# Changing a minibinder against a DUF2442 domain

The surface this binder covers is mostly loop, with a little helix and strand. Acidic side chains lie among aromatic rings, next to a hydrophobic patch. It belongs to a DUF2442 domain-containing protein from Chromatiaceae, and the 93-residue minibinder meets it with its first helix, the end of its third helix and the loop that follows.

Target sequence: MDWDVKEAHVLEHGCIYVKFADGLEGKVRFQPTAYRGVFAKLRDPAEFNKLMVNGYFVTWPGELDLAPDAMHEQIEQSGEWIIH

Starting binder: GEENYSPEQKELIERKKELLFEFKRLRYEVRKNPKDIEALKKFIKTAKELIEVVEKLIKLGVIKSYEEFVEKHQEPEPPSPMDEFMEILKELQ

Folding the sequences together gives this model.
């Protein structure tokens, strides 16, 4: 199982597409409750659009990262990871 | 802001960023390959180096505390790499 993230991009505010090294692909979706703590700034679409991929995991400026293993597990089970 | 830091502080901040990236990458590698002893050794070594740099940044007033550092870099799903950072820190103290 190879959950390195090879591609990711914003589909709309709060929703991203991801594709892993093993070919699995799916979506990550932020619920309104997910925008708390250091992730609160992503409530602003302009900040959310600054999504990047570093070859291993998705990240936003300020080292705001998503765990690729958790993402892979959720997408494998249900097609998307819904972050609360 | 970052523009007000000394050259020494800026160098430590950049090293912290590099070590944090490597710490997270190695944590995921260890989880992917739990029998890989060399990856585990690199992970522990990188964790110790990151702790040392964060300690220096705390002493210089750039970072408020280890707790602030962990909270600032938490990920949405536990256990995040930062939960592991705190466990290693506790073992070293």
């Amino acid at each position: 199982m190879d959950w390195d993230v090879k591609e990711a991009h914003v589909l709309e505010h709060g929703c991203i597409y991801v594709k892993f090294a093993d070919g699995l692909e799916g979506k990550v979706r932020f619920q309104p409750t997910a925008y708390r703590g250091v992730f609160a700034k992503l409530r602003d679409p302009a900040e959310f659009n600054k999504l990047m991929v570093n070859g291993y995991f998705v990240t936003w400026p300020g080292e705001l990262d998503l765990a690729p293993d958790a993402m892979h597990e959720q997408i494998e089970q249900s097609g998307e990871w819904i972050i609360h | 802001g970052e523009e007000n830091y000394s050259p020494e502080q800026k160098e430590l901040i950049e090293r912290k960023k590099e070590l944090l990236f490597e710490f997270k990458r190695l944590r995921y590698e260890v989880r992917k390959n739990p029998k890989d002893i060399e990856a585990l050794k690199k992970f522990i070594k990188t964790a110790k180096e990151l702790i040392e740099v964060v300690e220096k940044l705390i002493k210089l007033g750039v970072i408020k505390s280890y707790e602030e550092f962990v909270e600032k870099h938490q990920e949405p799903e536990p256990p995040s790499p930062m939960d592991e950072f705190m466990e290693i820190l506790k073992e070293l103290q």

All structures here are predicted, and the binding outcomes are computed from them rather than measured. Each trial alters the parent sequence, meaning the best design so far, and is compared with it.

Trial 1. Y28Q replaces a tyrosine in the binder's first helix that rests against target Phe57, Ala67, Pro68 and Asp69. The change is predicted to help binding, and it is kept. Glutamine still touches Pro68 and Asp69 and adds hydrogen bonds to target Trp3 and Asp69. Its amide may suit this partly polar spot, though contacts also shift elsewhere, with binder Lys16 and His73 letting go of target Glu63.

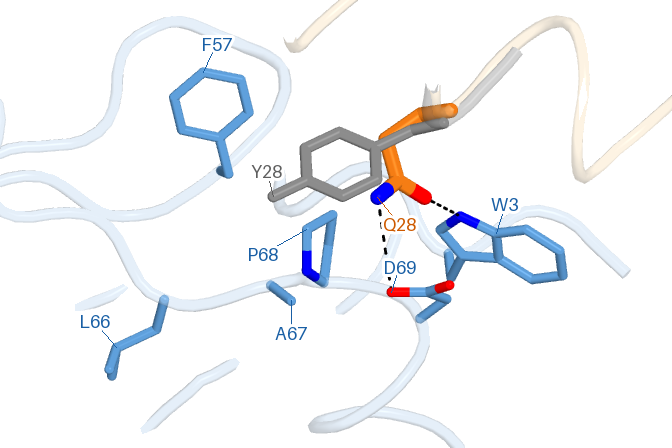
Y28Q near target Trp3, Phe57, Pro68 and Asp69, with the old side chain gray, the new one orange and target residues blue. Each close-up shows one of several predicted models, with close polar atoms joined by dashes; the text goes by what most predictions agree on, which may be fewer bonds.

Trial 2. Q28Y and P79E come together, replacing the glutamine bonded to target Trp3 and Asp69 and a loop proline that only grazes target Gln74. The variant's predicted affinity comes out behind the parent sequence, so both are dropped. Tyrosine resumes its old packing without the hydrogen bonds, and Glu79 finds no stable partner. Either change could be responsible.

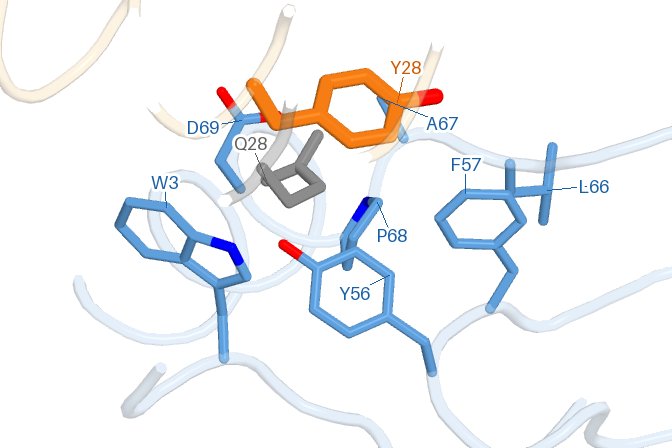
Q28Y among target Trp3, Phe57, Pro68 and Asp69.

Trial 3. L20V shortens a first-helix leucine that leans on target Glu63. The model says this strengthens the interface, and valine carries forward. It touches the same glutamate, while binder Lys16 regains its salt bridge there and His73 its hydrogen bond. The benefit may come through those neighbors, since valine's own contact does not explain it.

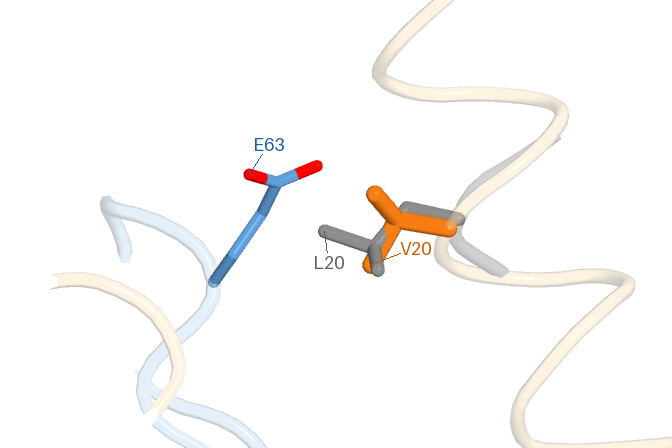
L20V beside target Glu63.

Trial 4. Here P76Q is examined, at a loop proline nestled against target Phe39, Leu66, Trp81 and Ile83. Predicted binding is diminished, and proline stays. Glutamine keeps those contacts and even forms backbone hydrogen bonds with target Asp65 and Ala67. Proline's ring, which restricts the backbone, probably holds a useful loop shape against this hydrophobic patch.

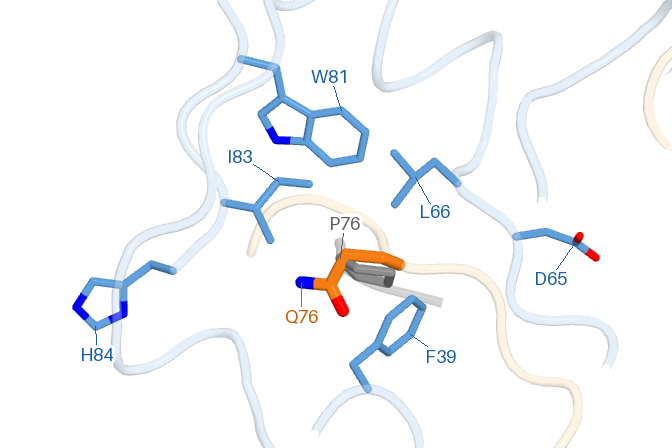
P76Q against target Phe39, Leu66, Trp81 and Ile83.

Trial 5. Q28A trims the glutamine that bonds to target Trp3 and Asp69 and touches Pro68. My guess from the prediction is that it greatly weakens binding, and it is discarded. Alanine touches Trp3 and Asp69 but makes no hydrogen bonds and no longer reaches Pro68. Binder Lys32 also loses its salt bridge to target Asp4. A methyl group seems too small for this site.

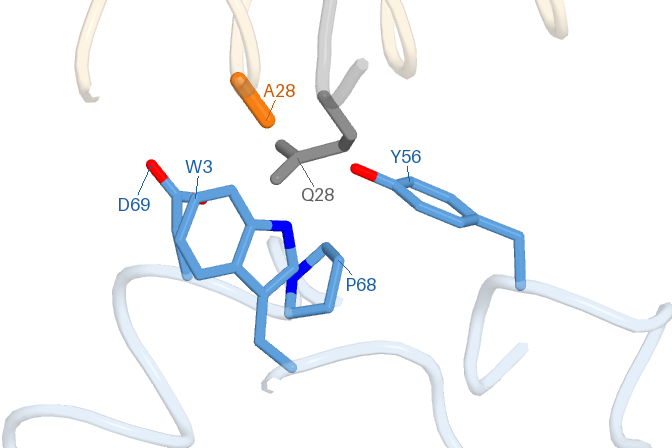
Q28A near target Trp3, Pro68 and Asp69.

Trial 6. V20W puts a large ring where valine touches target Glu63. The change is about neutral for predicted binding, so valine remains. Tryptophan touches the same residue, and binder Arg27 picks up a salt bridge to target Asp69. With small and large side chains doing similarly well, size alone cannot explain valine's advantage over leucine.

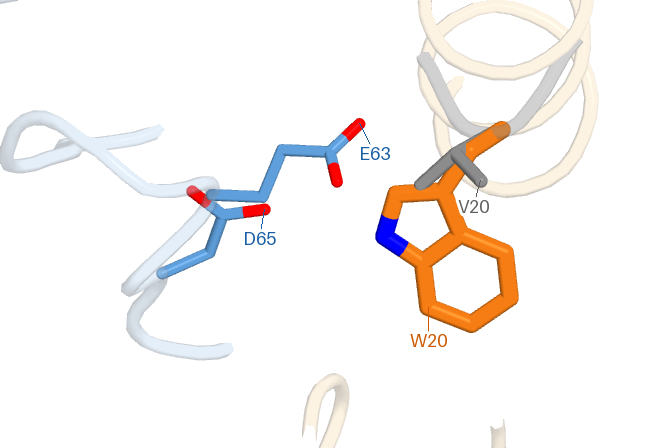
V20W near target Glu63 and Asp65.

Trial 7. E75K reverses the charge of a binder loop glutamate that sits close to the similarly charged target Asp65. Its computed affinity falls behind the parent sequence, and it is not kept. Lysine rests on target Ala67 without forming a salt bridge to Asp65, and binder His73 loses its packing on Glu63. Opposite charges nearby evidently do not guarantee a pairing.

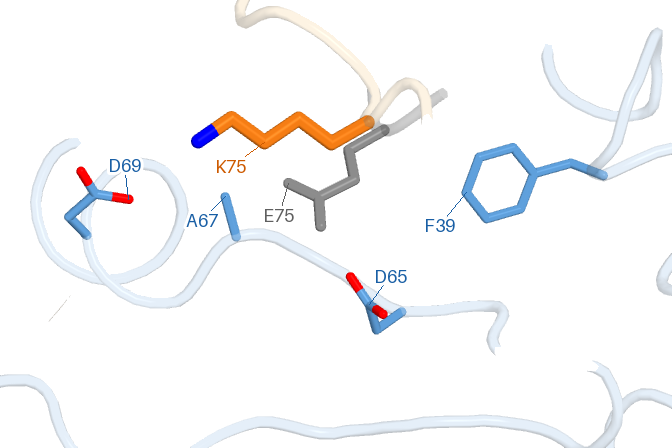
E75K near target Asp65, Ala67 and Asp69.

Trial 8. E75V swaps that same glutamate beside target Asp65 for a small hydrophobic residue. The model says the interface weakens, so glutamate stays. Valine lies against Asp65, but its side chain cannot form hydrogen bonds. Removing the repulsion is apparently not enough, perhaps because this spot prefers a polar partner.

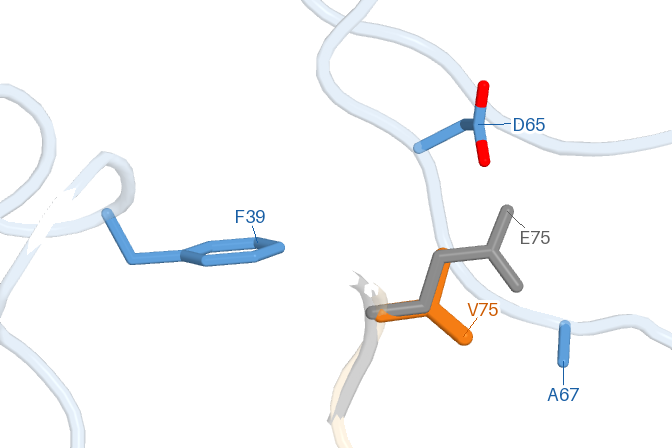
E75V near target Phe39, Asp65 and Ala67.

Trial 9. Here L40E and P78G are examined together. Leu40, in the second helix, has no lasting target contact, while loop residue Pro78 touches target Ala70 and Gln74. Predicted binding is enhanced, and both enter the parent sequence. Neither new residue holds a steady contact, but binder Glu75 now hydrogen bonds to the backbone of target Ala67, and Glu77 to target Trp81. Glycine may let the loop settle differently, though the credit cannot be split between the changes.

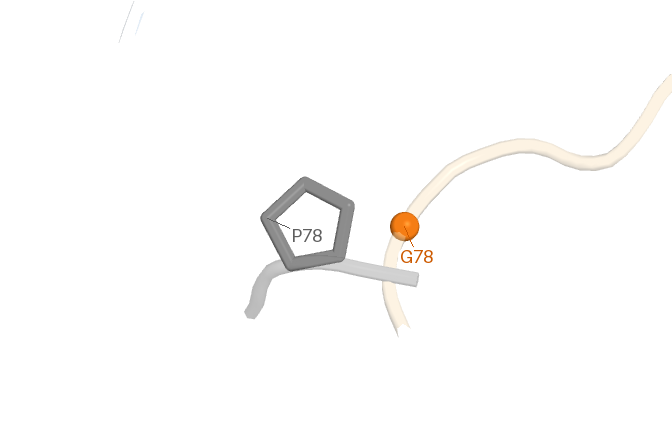
P78G, with the old binder laid onto the new pose and no target residue close enough to draw.

Trial 10. H73E replaces a third-helix histidine that touches and hydrogen bonds to target Glu63. Going by the model, I expect much weaker binding, and histidine is retained. Both interactions vanish, leaving one carboxylate near another. Trading a hydrogen bond for repulsion is the likely cause.

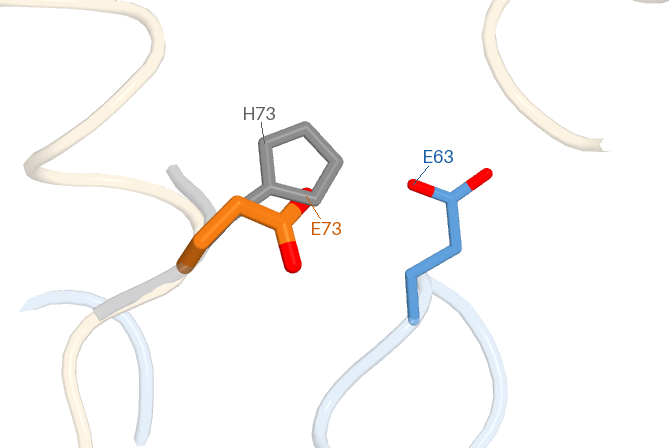
H73E beside target Glu63.

Trial 11. Q28Y, this time alone, replaces the glutamine bonded to target Trp3 and Asp69. The change is roughly neutral for predicted binding, and glutamine stays. Tyrosine again covers target Phe57, Ala67, Pro68 and Asp69. Packing seems able to stand in for the hydrogen bonds in this parent sequence, so glutamine's earlier advantage appears to depend on the rest of the binder.

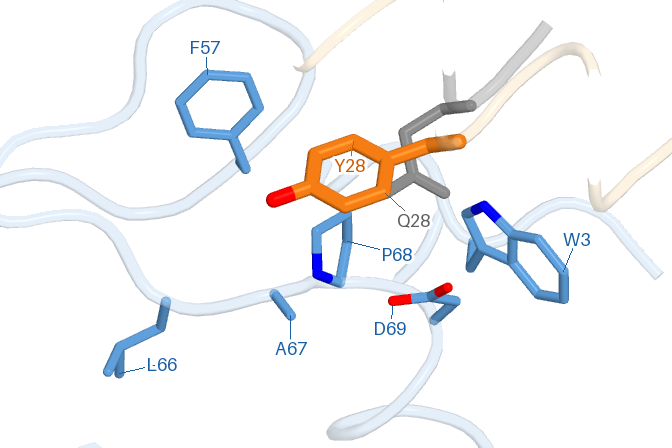
Q28Y against target Phe57, Ala67, Pro68 and Asp69, with Trp3 nearby.

Trial 12. P76F puts an aromatic ring in place of the proline touching target Phe39, Leu66 and Ile83. Its predicted affinity trails the parent sequence, and it is dropped. Phenylalanine reaches further, to target Phe30, Ala34 and Trp81, but binder Glu75 and Glu77 lose their hydrogen bonds to the backbone of target Ala67 and His84. The wider contact seems to come at the expense of the loop's fit.

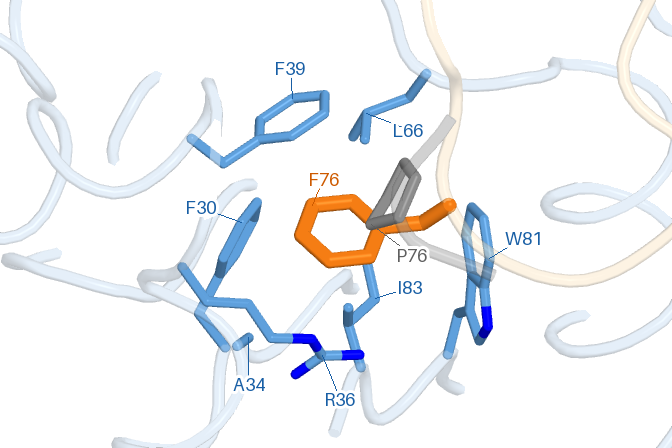
P76F among target Phe30, Ala34, Phe39, Leu66, Trp81 and Ile83.

Trial 13. K32Y replaces a first-helix lysine that lies on target Trp3 and forms salt bridges with Asp2 and Asp4. The model says the interface weakens sharply, so lysine stays. Tyrosine keeps the Trp3 contact and hydrogen bonds to target Asp69, but the salt bridges are gone. The target's acidic N-terminus probably needs a positive partner.

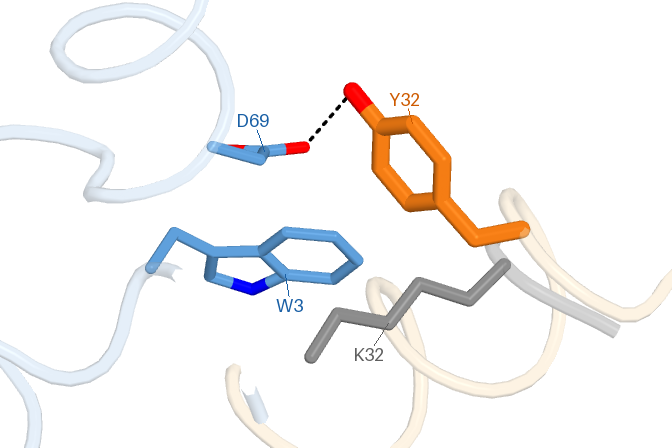
K32Y near target Trp3 and Asp69, with the old binder laid onto the new pose.

Trial 14. Here E75Q is examined, at the glutamate that now touches target Leu66 and Ala67 and bonds to the Ala67 backbone. Predicted binding is enhanced, and the change carries forward. Glutamine keeps these contacts and adds a hydrogen bond to the backbone of target Asp65. Its amide can both donate and accept hydrogen bonds, unlike lysine's amine or valine's methyls, and it sheds the negative charge, which plausibly explains the gain.

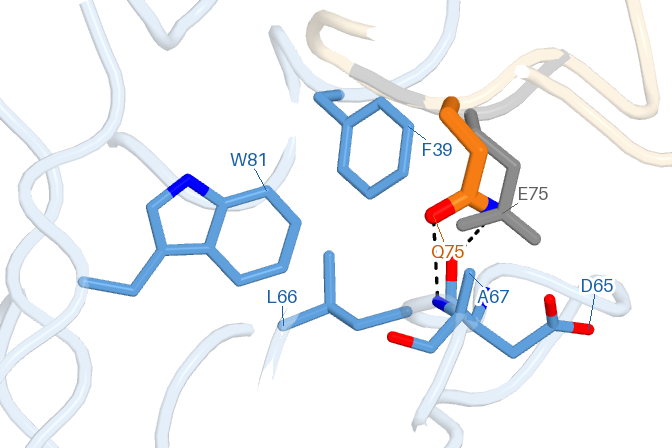
E75Q beside target Asp65, Leu66 and Ala67.

Trial 15. Q28I puts a branched hydrophobic residue in place of the glutamine bonded to target Trp3 and Asp69. My reading of the prediction is that binding is about unchanged, and glutamine remains. Isoleucine fits against Trp3, Pro68 and Asp69 without hydrogen bonding. Like tyrosine and glutamine, and unlike alanine, it reaches Pro68, suggesting that filling the space matters most.

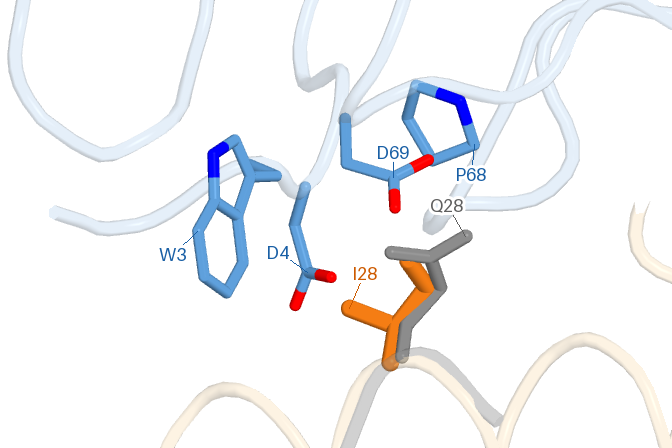
Q28I against target Trp3, Pro68 and Asp69.

Trial 16. P76L replaces the proline that touches target Phe39, Leu66 and Ile83 and now has a backbone hydrogen bond to target Arg36. The change is predicted to hurt binding badly, and it is discarded. Leucine keeps the hydrophobic contacts and adds target Phe30, but the Arg36 bond disappears, as do binder Gln75's bonds to the target backbone. Again, proline seems to matter for positioning the loop.

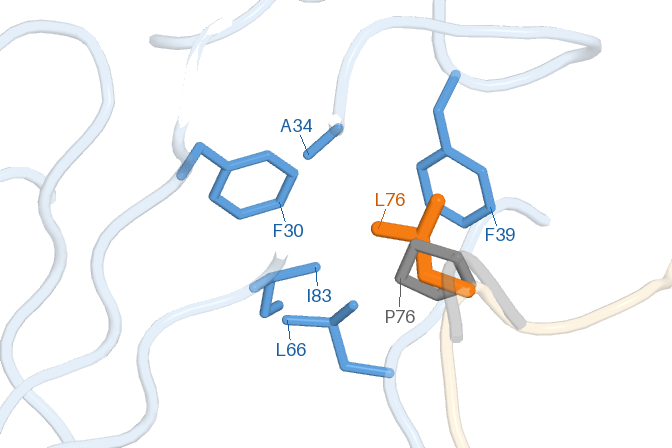
P76L among target Phe30, Phe39, Leu66 and Ile83.

Trial 17. R31P replaces a first-helix arginine that touches target Trp3 and forms a salt bridge with Asp69. Its modelled affinity comes out behind the parent sequence, so arginine stays. Proline keeps only the Trp3 contact. The lost charge pair is a likely cause, and proline may also strain the helix.

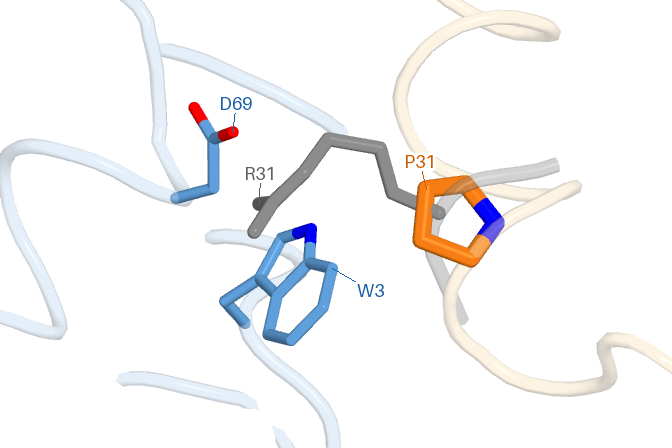
R31P near target Trp3 and Asp69.

Trial 18. R25L changes a first-helix arginine lying against target Tyr56. The model says the interface weakens, and the change is not kept. Leucine also touches Tyr56, while binder Phe21 loses contact with target Asn54. Arginine's long, flat-tipped side chain may suit the ring better, but the contacts leave the reason uncertain.

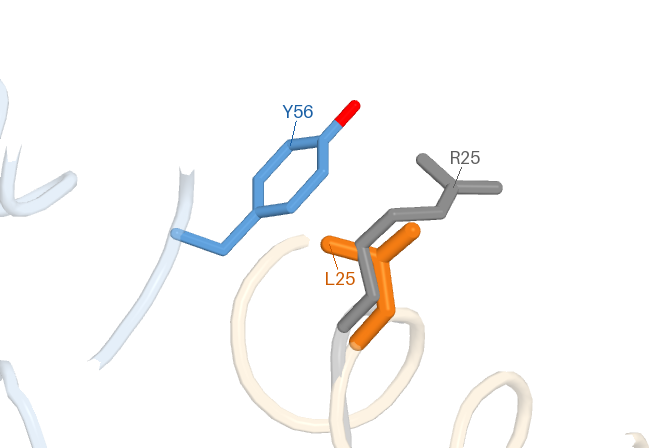
R25L beside target Tyr56.

The best design is the one from trial 14, carrying L20V, Y28Q, L40E, E75Q and P78G. It is predicted to bind far better than the starting binder, and its modelled interface is a confident one.

Final binder: GEENYSPEQKELIERKKELVFEFKRLRQEVRKNPKDIEAEKKFIKTAKELIEVVEKLIKLGVIKSYEEFVEKHQQPEGPSPMDEFMEILKELQ

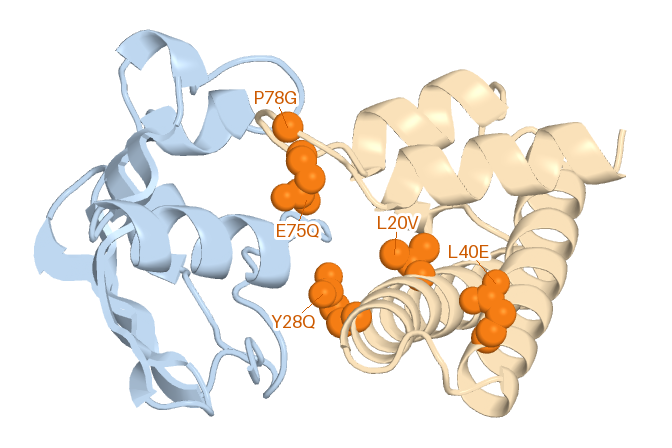
The final complex, with the target pale blue, the binder pale orange and side chains that differ from the start as orange spheres.

So what does this target want? Along the binder's first helix, the predictions favor positive side chains facing the target's acids: Lys32 for Asp2 and Asp4, and Arg31 for Asp69. Lys16, Lys24 and Arg27 form further salt bridges, and Phe21 covers target Asn54, Tyr56 and Phe57, though none of those binder positions is tested. Arginine is preferred to leucine at 25. Position 28 needs enough side chain to reach target Pro68, with glutamine, isoleucine and tyrosine all serving in the later designs, and position 20 accepts valine or tryptophan.

On the third helix and loop, the predictions favor His73 beside target Glu63, a neutral amide at 75 to bond with the target backbone, and proline at 76 against target Phe39, Leu66 and Ile83. Glu40 and Gly78 are supported only as a pair. The changes to avoid are an acid at 73, alanine at 28, lysine or valine at 75, and giving up the positive charge at 31 or 32. Pro76 is best left alone, even when a replacement touches more of the target.